# Editing a minibinder against an NADPH-dependent FMN reductase

Our target was an NADPH-dependent FMN reductase from Streptosporangiales. The site combined a beta strand, a neighbouring hydrophobic patch and a helix rich in charged side chains.

The target sequence: MDPLHLAILIGGPPDRAPAERVAERAYRRGDLEVDLIDLTAACLPEVPPCGLPTPSAVRDLVPWLAAADGFVVVVPERRSGPLVNAPGWYADQLRAKPVAFLGHGGARPAERRLRALFAAVPAVTVREAAGFGRRDTDRVLDELAWWARPLREARAKNPYPPLQTP

The starting binder, 68 residues long: GAFLNPSNGFVLRLANDAGSLSERAERYYRRARRIARRAGVEHTPEAQRTLAFLERLRERFAAEEAEQ

Structure prediction before any mutation:
């Protein structure tokens, strides 16, 4: 059975340690291939799409996000422009894919904002987790994998159309 | 500009491979170090962070496997 491709997205270096813990838990599973992606290190724009030519930094990440069957967003302690703007830049790569959020608790304003932005794509936002504990991380990965496989199959049979028209 | 390079921490891929978790982590470490050295970026903070993470994975899994 083909492994699922998981992309873990962080907004920058302060979120690296929590993301590495998620990557380790995902790595322990036999059903996931894991990409850990730092959007600030990738030089993702601090601004939303604006009609000018797409920056090379945005284009360079497309294959990695397109290949993903599901996403984990590590909710940052501080605002992250790259994370806030990623749904606008990568709507085509996120559409109809599950996205989970891991942070310090689902009631925090930063998590609620990110959930809303990804849901508007639309992505399928996975049930809320309480934090970064091993049990919470494993539960989120189970939920994500449960959604990722049937949604990958569904997209293969019936691609989700983009909403934009000429 | 941005570029995709597993050894500098920009994108790190942990694929399914044969072998124990510690053996796979060691292969990823050796591959990442080789790529970083050939690209001339081994000394960068990003590459060193990635190598350190892979080394910690290898060590942790090796210890667990020895206890089984």
């Amino acid at each position: 059975m083909d492994p699922l491709h998981l992309a873990i997205l962080i907004g920058g270096p302060p979120d690296r340690a929590p993301a590495e813990r998620v990557a380790e838990r995902a790595y322990r599973r036999g059903d996931l291939e894991v990409d850990l992606i730092d959007l600030t290190a990738a030089c993702l724009p601090e601004v939303p799409p604006c009609g000018l030519p797409t920056p090379s930094a945005v284009r360079d990440l497309v294959p990695w996000l397109a290949a993903a069957d599901g996403f984990v967003v590590v909710v940052p302690e501080r605002r992250s422009g790259p994370l806030v703007n990623a749904p606008g830049w990568y709507a085509d790569q996120l559409r109809a894919k599950p996205v989970a959020f891991l942070g310090h608790g689902g009631a925090r304003p930063a998590e609620r904002r990110l959930r809303a932005l990804f849901a508007a794509v639309p992505a399928v936002t996975v049930r809320e987790a309480a934090g970064f504990g091993r049990r919470d991380t494993d539960r989120v990965l189970d939920e994500l994998a449960w959604w990722a496989r049937p949604l990958r199959e569904a997209r293969a049979k019936n691609p989700y159309p983009p909403l934009q028209t000429p | 500009g941005a570029f995709l390079n597993p050894s500098n921490g920009f994108v790190l891929r942990l694929a399914n491979d044969a072998g124990s978790l510690s053996e796979r982590a060691e292969r990823y470490y050796r591959r990442a170090r080789r790529i970083a050295r050939r690209a001339g970026v081994e000394h960068t903070p990003e590459a060193q962070r990635t190598l350190a993470f892979l080394e910690r994975l290898r060590e942790r899994f090796a210890a667990e496997e020895a206890e089984q």

All structures and outcomes here were predicted computationally, and none was tested by experiment.

At the start, the binder's Phe10, Leu12 and Leu14 paired backbone to backbone with the target's strand. The binder's first helix lay against target Tyr27, and its second formed salt bridges with target Glu20, Glu24 and Arg28. Each mutant was made from the best binder so far, which I'll call the template.

Mutant 1. Changing arginine 24 to tryptophan was predicted to destabilize the complex severely. The arginine, in the first helix, had rested against target Tyr27, whereas the mutant could not be placed reliably. Perhaps a rigid indole did not fit where a flexible chain had.

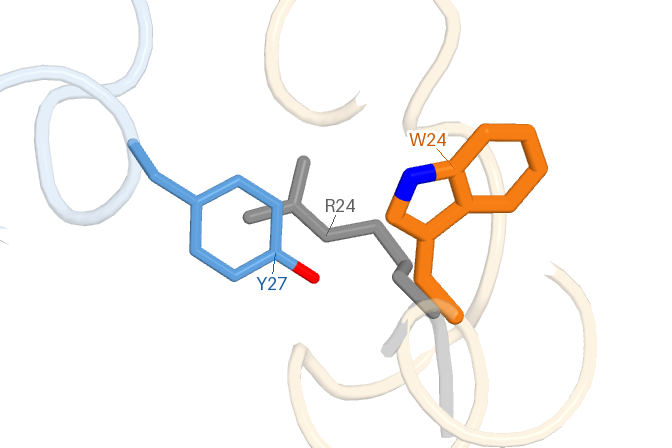
Arginine 24 to tryptophan near target Tyr27, overlaid on the earlier pose, with the old side chain gray, the new one orange and the target blue. In every panel, a dashed line is a polar contact in that particular model; the text follows the consensus of the predictions, so the two can differ.

Mutant 2. With leucine 12 to methionine, the design scored about level with the template, which was kept. This strand position retained its backbone hydrogen bond to target Leu36, and methionine added packing against that residue to no evident benefit.

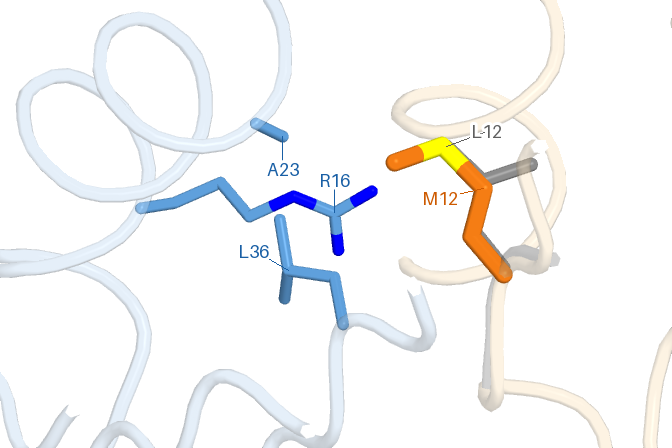
Leucine 12 to methionine, with target Arg16, Ala23 and Leu36.

Mutant 3. Leucine 21 to phenylalanine left predicted stability essentially unchanged and was not adopted. This first-helix residue still lay against target Tyr27, but lost its backbone hydrogen bond there and its contact with target Arg28. New hydrogen bonds, from binder Ala15 to target Tyr27 and binder Asn16 to target Glu33, may have compensated.

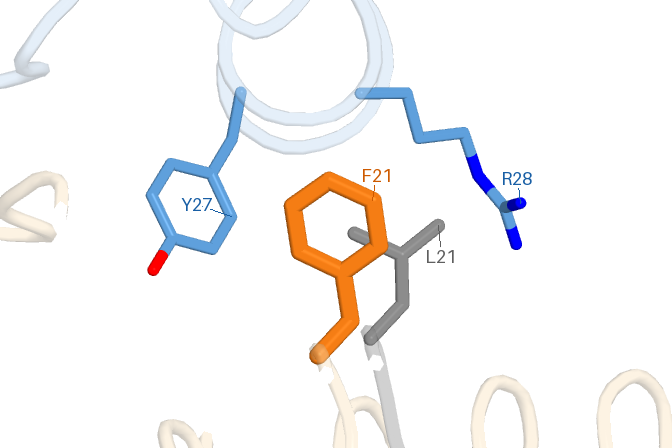
Leucine 21 to phenylalanine, beside target Tyr27 and Arg28.

Mutant 4. Arginine 13 to lysine, together with arginine 24 to leucine, scored far below the template. On the binder's strand, Arg13 had formed a salt bridge with target Asp35 and leaned on target Trp64, while binder Arg24 had met target Tyr27. No dependable pose remained, even though lysine preserved the charge at position 13. Either edit could have been responsible.

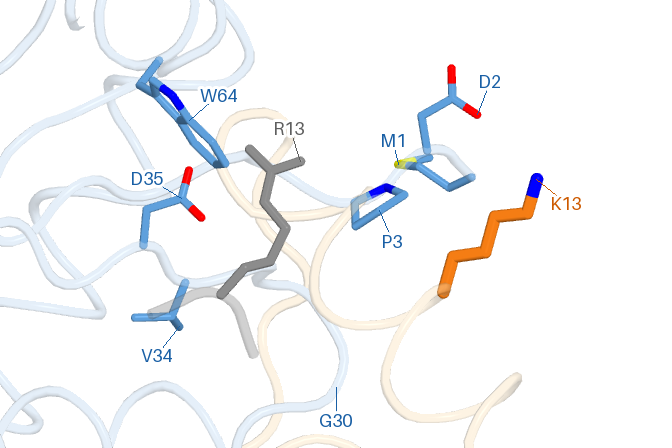
Arginine 13 to lysine, overlaid on the earlier pose, with target residues including Val34, Asp35 and Trp64.

Mutant 5. Leucine 4 to isoleucine was predicted to stabilize the complex, and this mutant became the template. In the binder's opening loop, leucine had sat against target Trp64, which the beta-branched isoleucine only grazed. The contacts did not explain the gain.

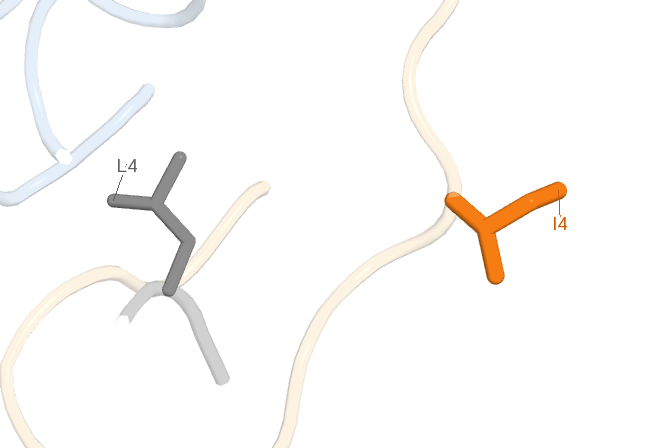
Leucine 4 to isoleucine, with the old binder overlaid on the new pose and no target residue close enough to draw.

Mutant 6. Combining glycine 9 to aspartate, alanine 25 to arginine and phenylalanine 53 to histidine gave a design that scored far below the template. The loop glycine had brushed target Ala41, the first-helix alanine had hydrogen bonded through its backbone to target Tyr27, and the second-helix phenylalanine had covered target Glu20. The mutant had no trustworthy placement. Crowding at the two small positions was plausible, but no edit was isolated.

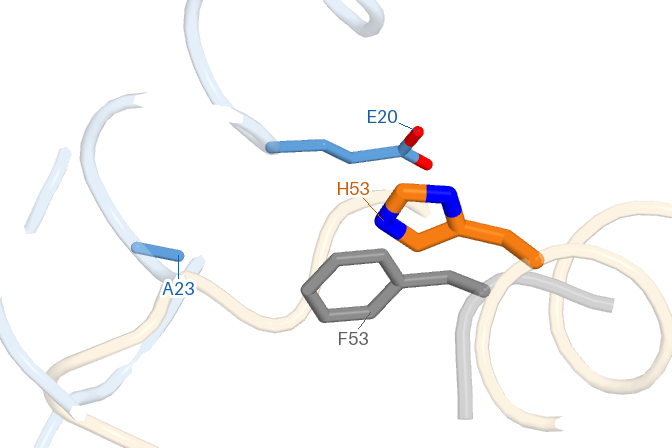
Phenylalanine 53 to histidine, overlaid on the earlier pose, with target Glu20 and Ala23.

Mutant 7. Glycine 1 to glutamine, alanine 2 to proline and alanine 15 to proline together scored above the template, and all three were carried forward. The first two positions had no persistent target contact before or after, and position 15 eased away from target Glu33. Proline restricts the backbone, so stiffer loops might have helped, though the contacts themselves offered no explanation.

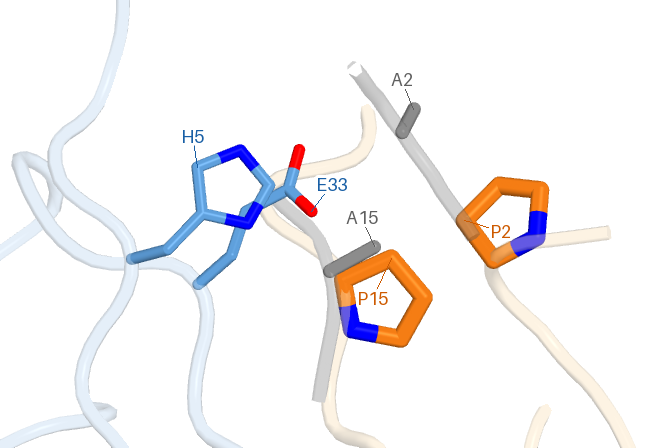
Alanine 15 to proline and alanine 2 to proline, with target His5 and Glu33.

Mutant 8. Arginine 49 to alanine was predicted to destabilize the complex greatly. This second-helix arginine had touched target Arg16, putting two positive charges close together. Alanine kept the contact and removed the apparent repulsion, so you could not have read this loss from the contacts.

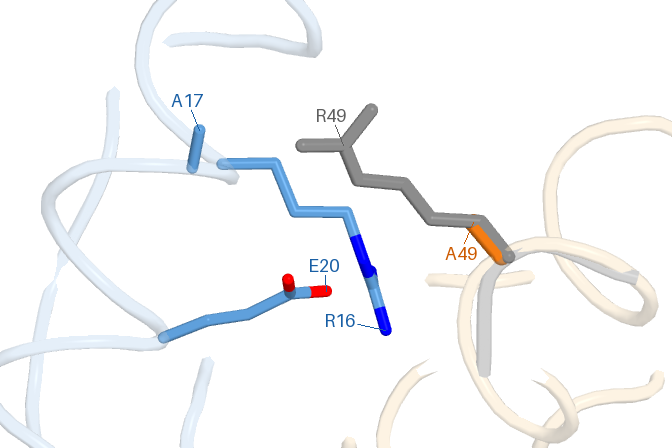
Arginine 49 to alanine, facing target Arg16, Ala17 and Glu20.

Mutant 9. After asparagine 8 to proline, the design scored far below the template. Neither residue made lasting contact with the target. Proline may have distorted the loop leading into binder Phe10, although that is only an inference.

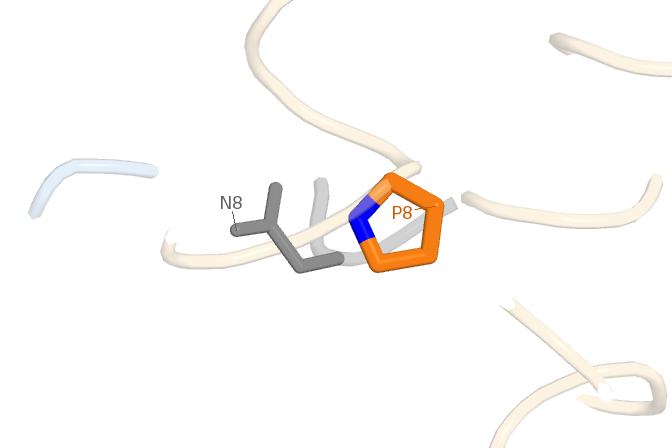
Asparagine 8 to proline, with no target residue near enough to draw.

Mutant 10. Phenylalanine 10 to leucine, paired with arginine 13 to tyrosine, was predicted to destabilize the complex sharply. Binder Phe10 had nestled against target Ala41, Ala42 and Leu61, with a backbone hydrogen bond to target Asp38. Now the binder sat differently: its Leu10 met target Asp35 and Trp64, while its Tyr13 moved to the target helix at Glu20, Ala23 and Glu24. Losing the ring at position 10, the salt bridge at position 13, or both may have freed the strand.

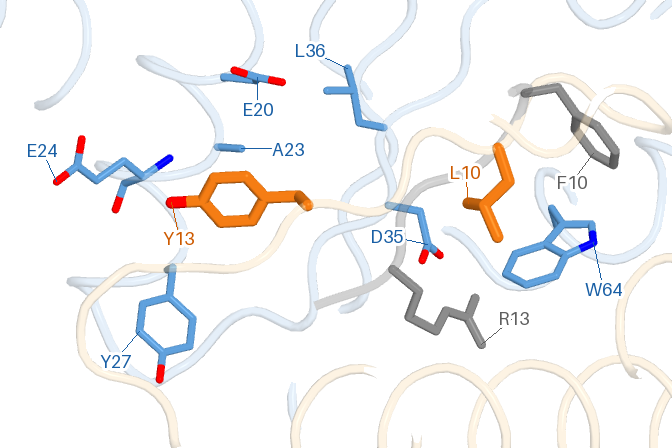
Phenylalanine 10 to leucine and arginine 13 to tyrosine, with target residues including Glu20, Glu24, Asp35 and Trp64.

Mutant 11. Alanine 25 to aspartate scored far below the template. Alanine's backbone hydrogen bond to target Tyr27 gave way to a glancing contact. That tyrosine also lost a hydrogen bond with binder Leu21 and packing with binder Arg24. A carboxylate is costly to bury and poor at supporting a helix, and either effect could have unsettled this region.

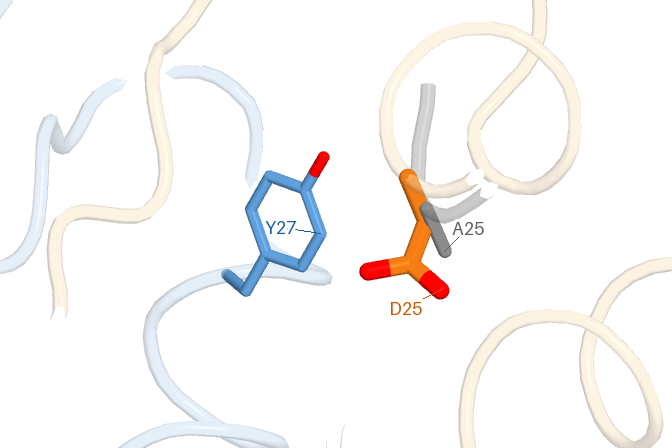
Alanine 25 to aspartate, next to target Tyr27.

Mutant 12. For arginine 13 to leucine, the prediction was a strongly destabilized complex. The arginine had engaged target Asp35 and Trp64, and without it no convincing pose emerged. Leucine cannot form a salt bridge, which suggested that charge and reach mattered. The earlier lysine and tyrosine mutants were consistent with a preference for arginine, though each carried a second edit.

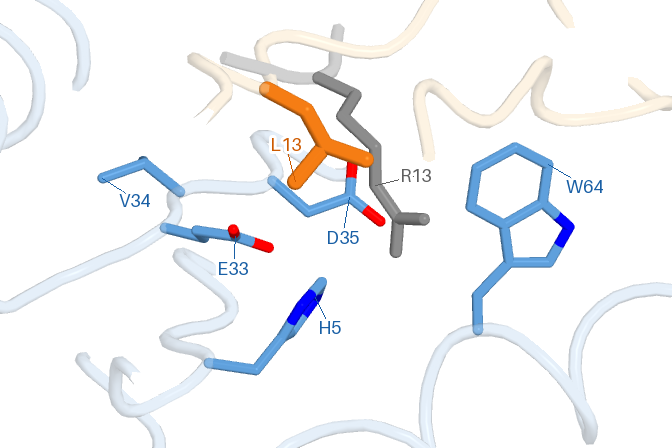
Arginine 13 to leucine, with target residues including Glu33, Asp35 and Trp64.

Mutant 13. Leucine 12 to phenylalanine plus leucine 14 to methionine scored far below the template. Both strand positions lost their backbone hydrogen bonds, to target Leu36 and Val34 respectively. Position 14 also left target Tyr27 and merely skimmed target Glu33. One or both new side chains probably fitted too poorly for the strands to pair.

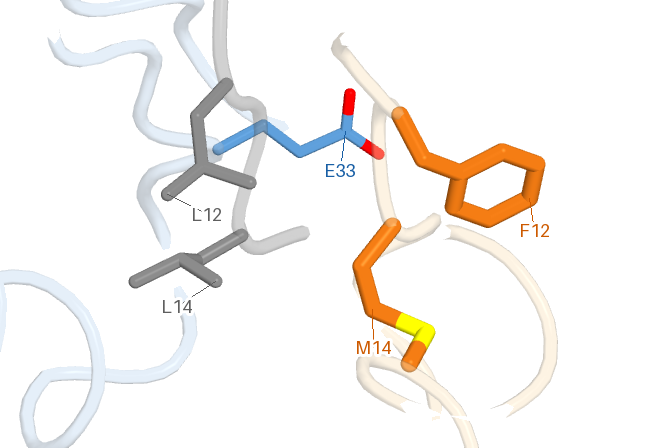
Leucine 14 to methionine and leucine 12 to phenylalanine, with target Glu33 and the old binder overlaid on the new pose.

Mutant 14. Together, valine 11 to threonine and leucine 12 to phenylalanine were predicted to destabilize the complex heavily. The valine had lain against target Ile37 and Trp64. The more polar threonine instead took over position 12's backbone bond to target Leu36, the phenylalanine hardly reached the target, and binder Leu14 lost its bond to target Val34. The strand appeared to have slipped out of register. Both mutants containing Phe12 had disturbed pairing, but neither tested it alone.

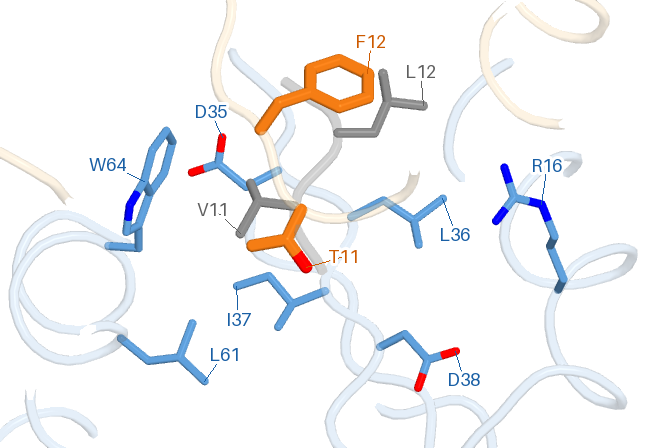
Valine 11 to threonine and leucine 12 to phenylalanine, with target residues including Asp35, Leu36, Ile37 and Trp64.

Mutant 15. With isoleucine 4 to valine and phenylalanine 61 to leucine, the design scored far below the template. It could not be positioned with any certainty. Binder Ile4 had only grazed target Trp64, whereas Phe61, in the binder's second helix, had spanned target Glu24, Tyr27 and Arg28. Losing that broad ring was a tempting explanation, but position 4 had already mattered more than its contacts implied.

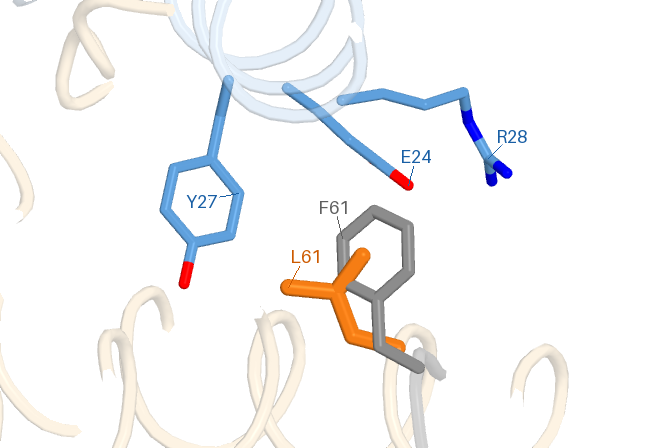
Phenylalanine 61 to leucine, overlaid on the earlier pose, with target Glu24, Tyr27 and Arg28.

Mutant 16. Phenylalanine 10 to tryptophan, leucine 12 to isoleucine and phenylalanine 53 to tyrosine were jointly predicted to destabilize the complex greatly. All three kept their contacts, and the tryptophan and isoleucine added packing with target Trp64 and Leu36 respectively. Elsewhere, binder Asn16 left target Pro3, and binder Leu21 and Ala25 lost their hydrogen bonds to target Tyr27. The binder may have shifted to accommodate the new shapes, but the cause remained uncertain.

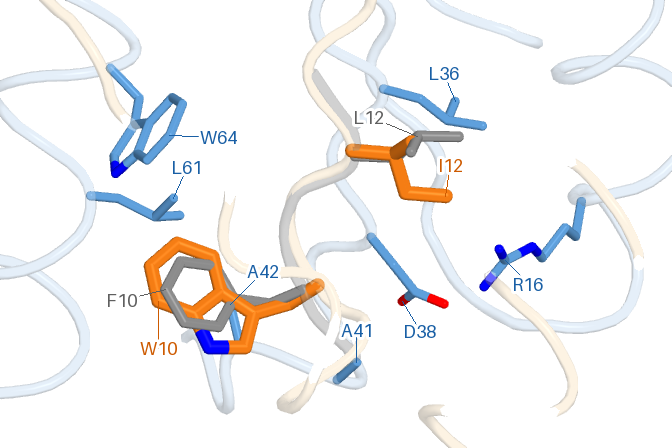
Phenylalanine 10 to tryptophan and leucine 12 to isoleucine, with target residues including Leu36, Ala41, Leu61 and Trp64.

Mutant 17. Tyrosine 28 to leucine with arginine 49 to glutamate scored above the template, and both edits were kept. In the first helix, leucine made much lighter contact with target Tyr27 than tyrosine had. Position 49 traded one like-charge neighbour, target Arg16, for another, target Glu20. Binder Arg13 gained a salt bridge to target Glu33 and binder Asn16 reached target Leu32, which may have helped. Binder Leu21 and Ala25 again lost their hydrogen bonds to target Tyr27, so those were apparently dispensable. Neither edit could be credited alone.

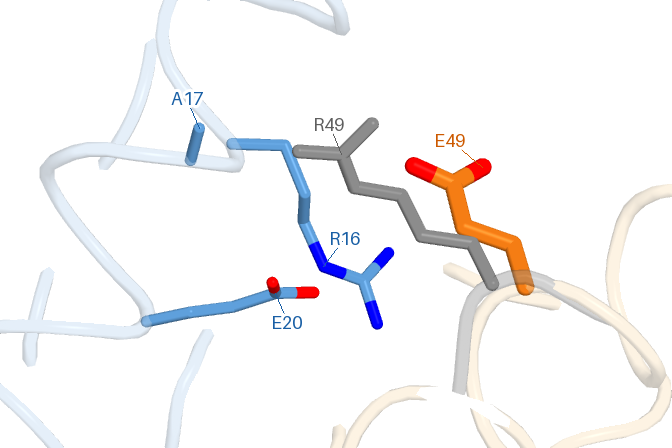
Arginine 49 to glutamate, facing target Arg16, Ala17 and Glu20.

That last mutant was the best overall. Carrying Gln1, Pro2, Ile4, Pro15, Leu28 and Glu49, it scored far above the starting binder, and its interface was predicted with confidence.

The final sequence: QPFINPSNGFVLRLPNDAGSLSERAERLYRRARRIARRAGVEHTPEAQETLAFLERLRERFAAEEAEQ

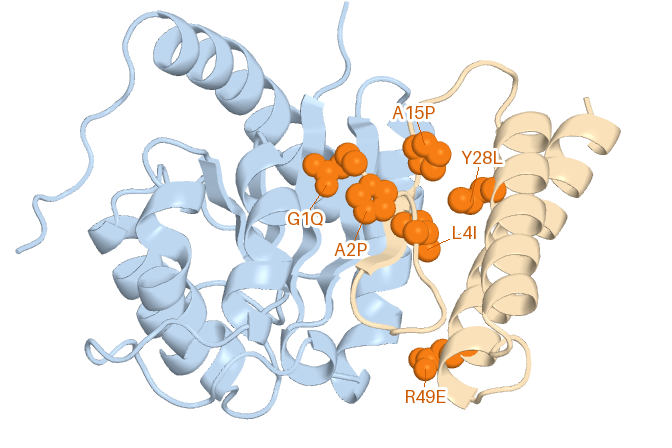
The whole final complex, with the target pale blue, the binder pale orange and side chains that differ from the start as orange spheres.

So what did this target want? The predictions favored a binder whose positions 10, 12 and 14 stayed paired with target Asp38, Leu36 and Val34. In the best design, binder Phe10 and Val11 covered the hydrophobic patch, and binder Arg13 bridged target Glu33 and Asp35. Leucine served at position 14, and either leucine or methionine at position 12.

Against the target helix, the favored binder kept a flexible Arg24, a small Ala25 and an aromatic Phe61 around target Tyr27. Its Arg56, Arg60 and Glu64 complemented target Glu20, Glu24 and Arg28, although those pairs were never varied.

The predictions argued against leucine at binder position 13, tryptophan at 24, aspartate at 25, alanine at 49 and proline at 8, and less directly against phenylalanine at 12. Extra packing alone was a poor guide, and the predicted gains came from edits around the margins that left the paired strand intact.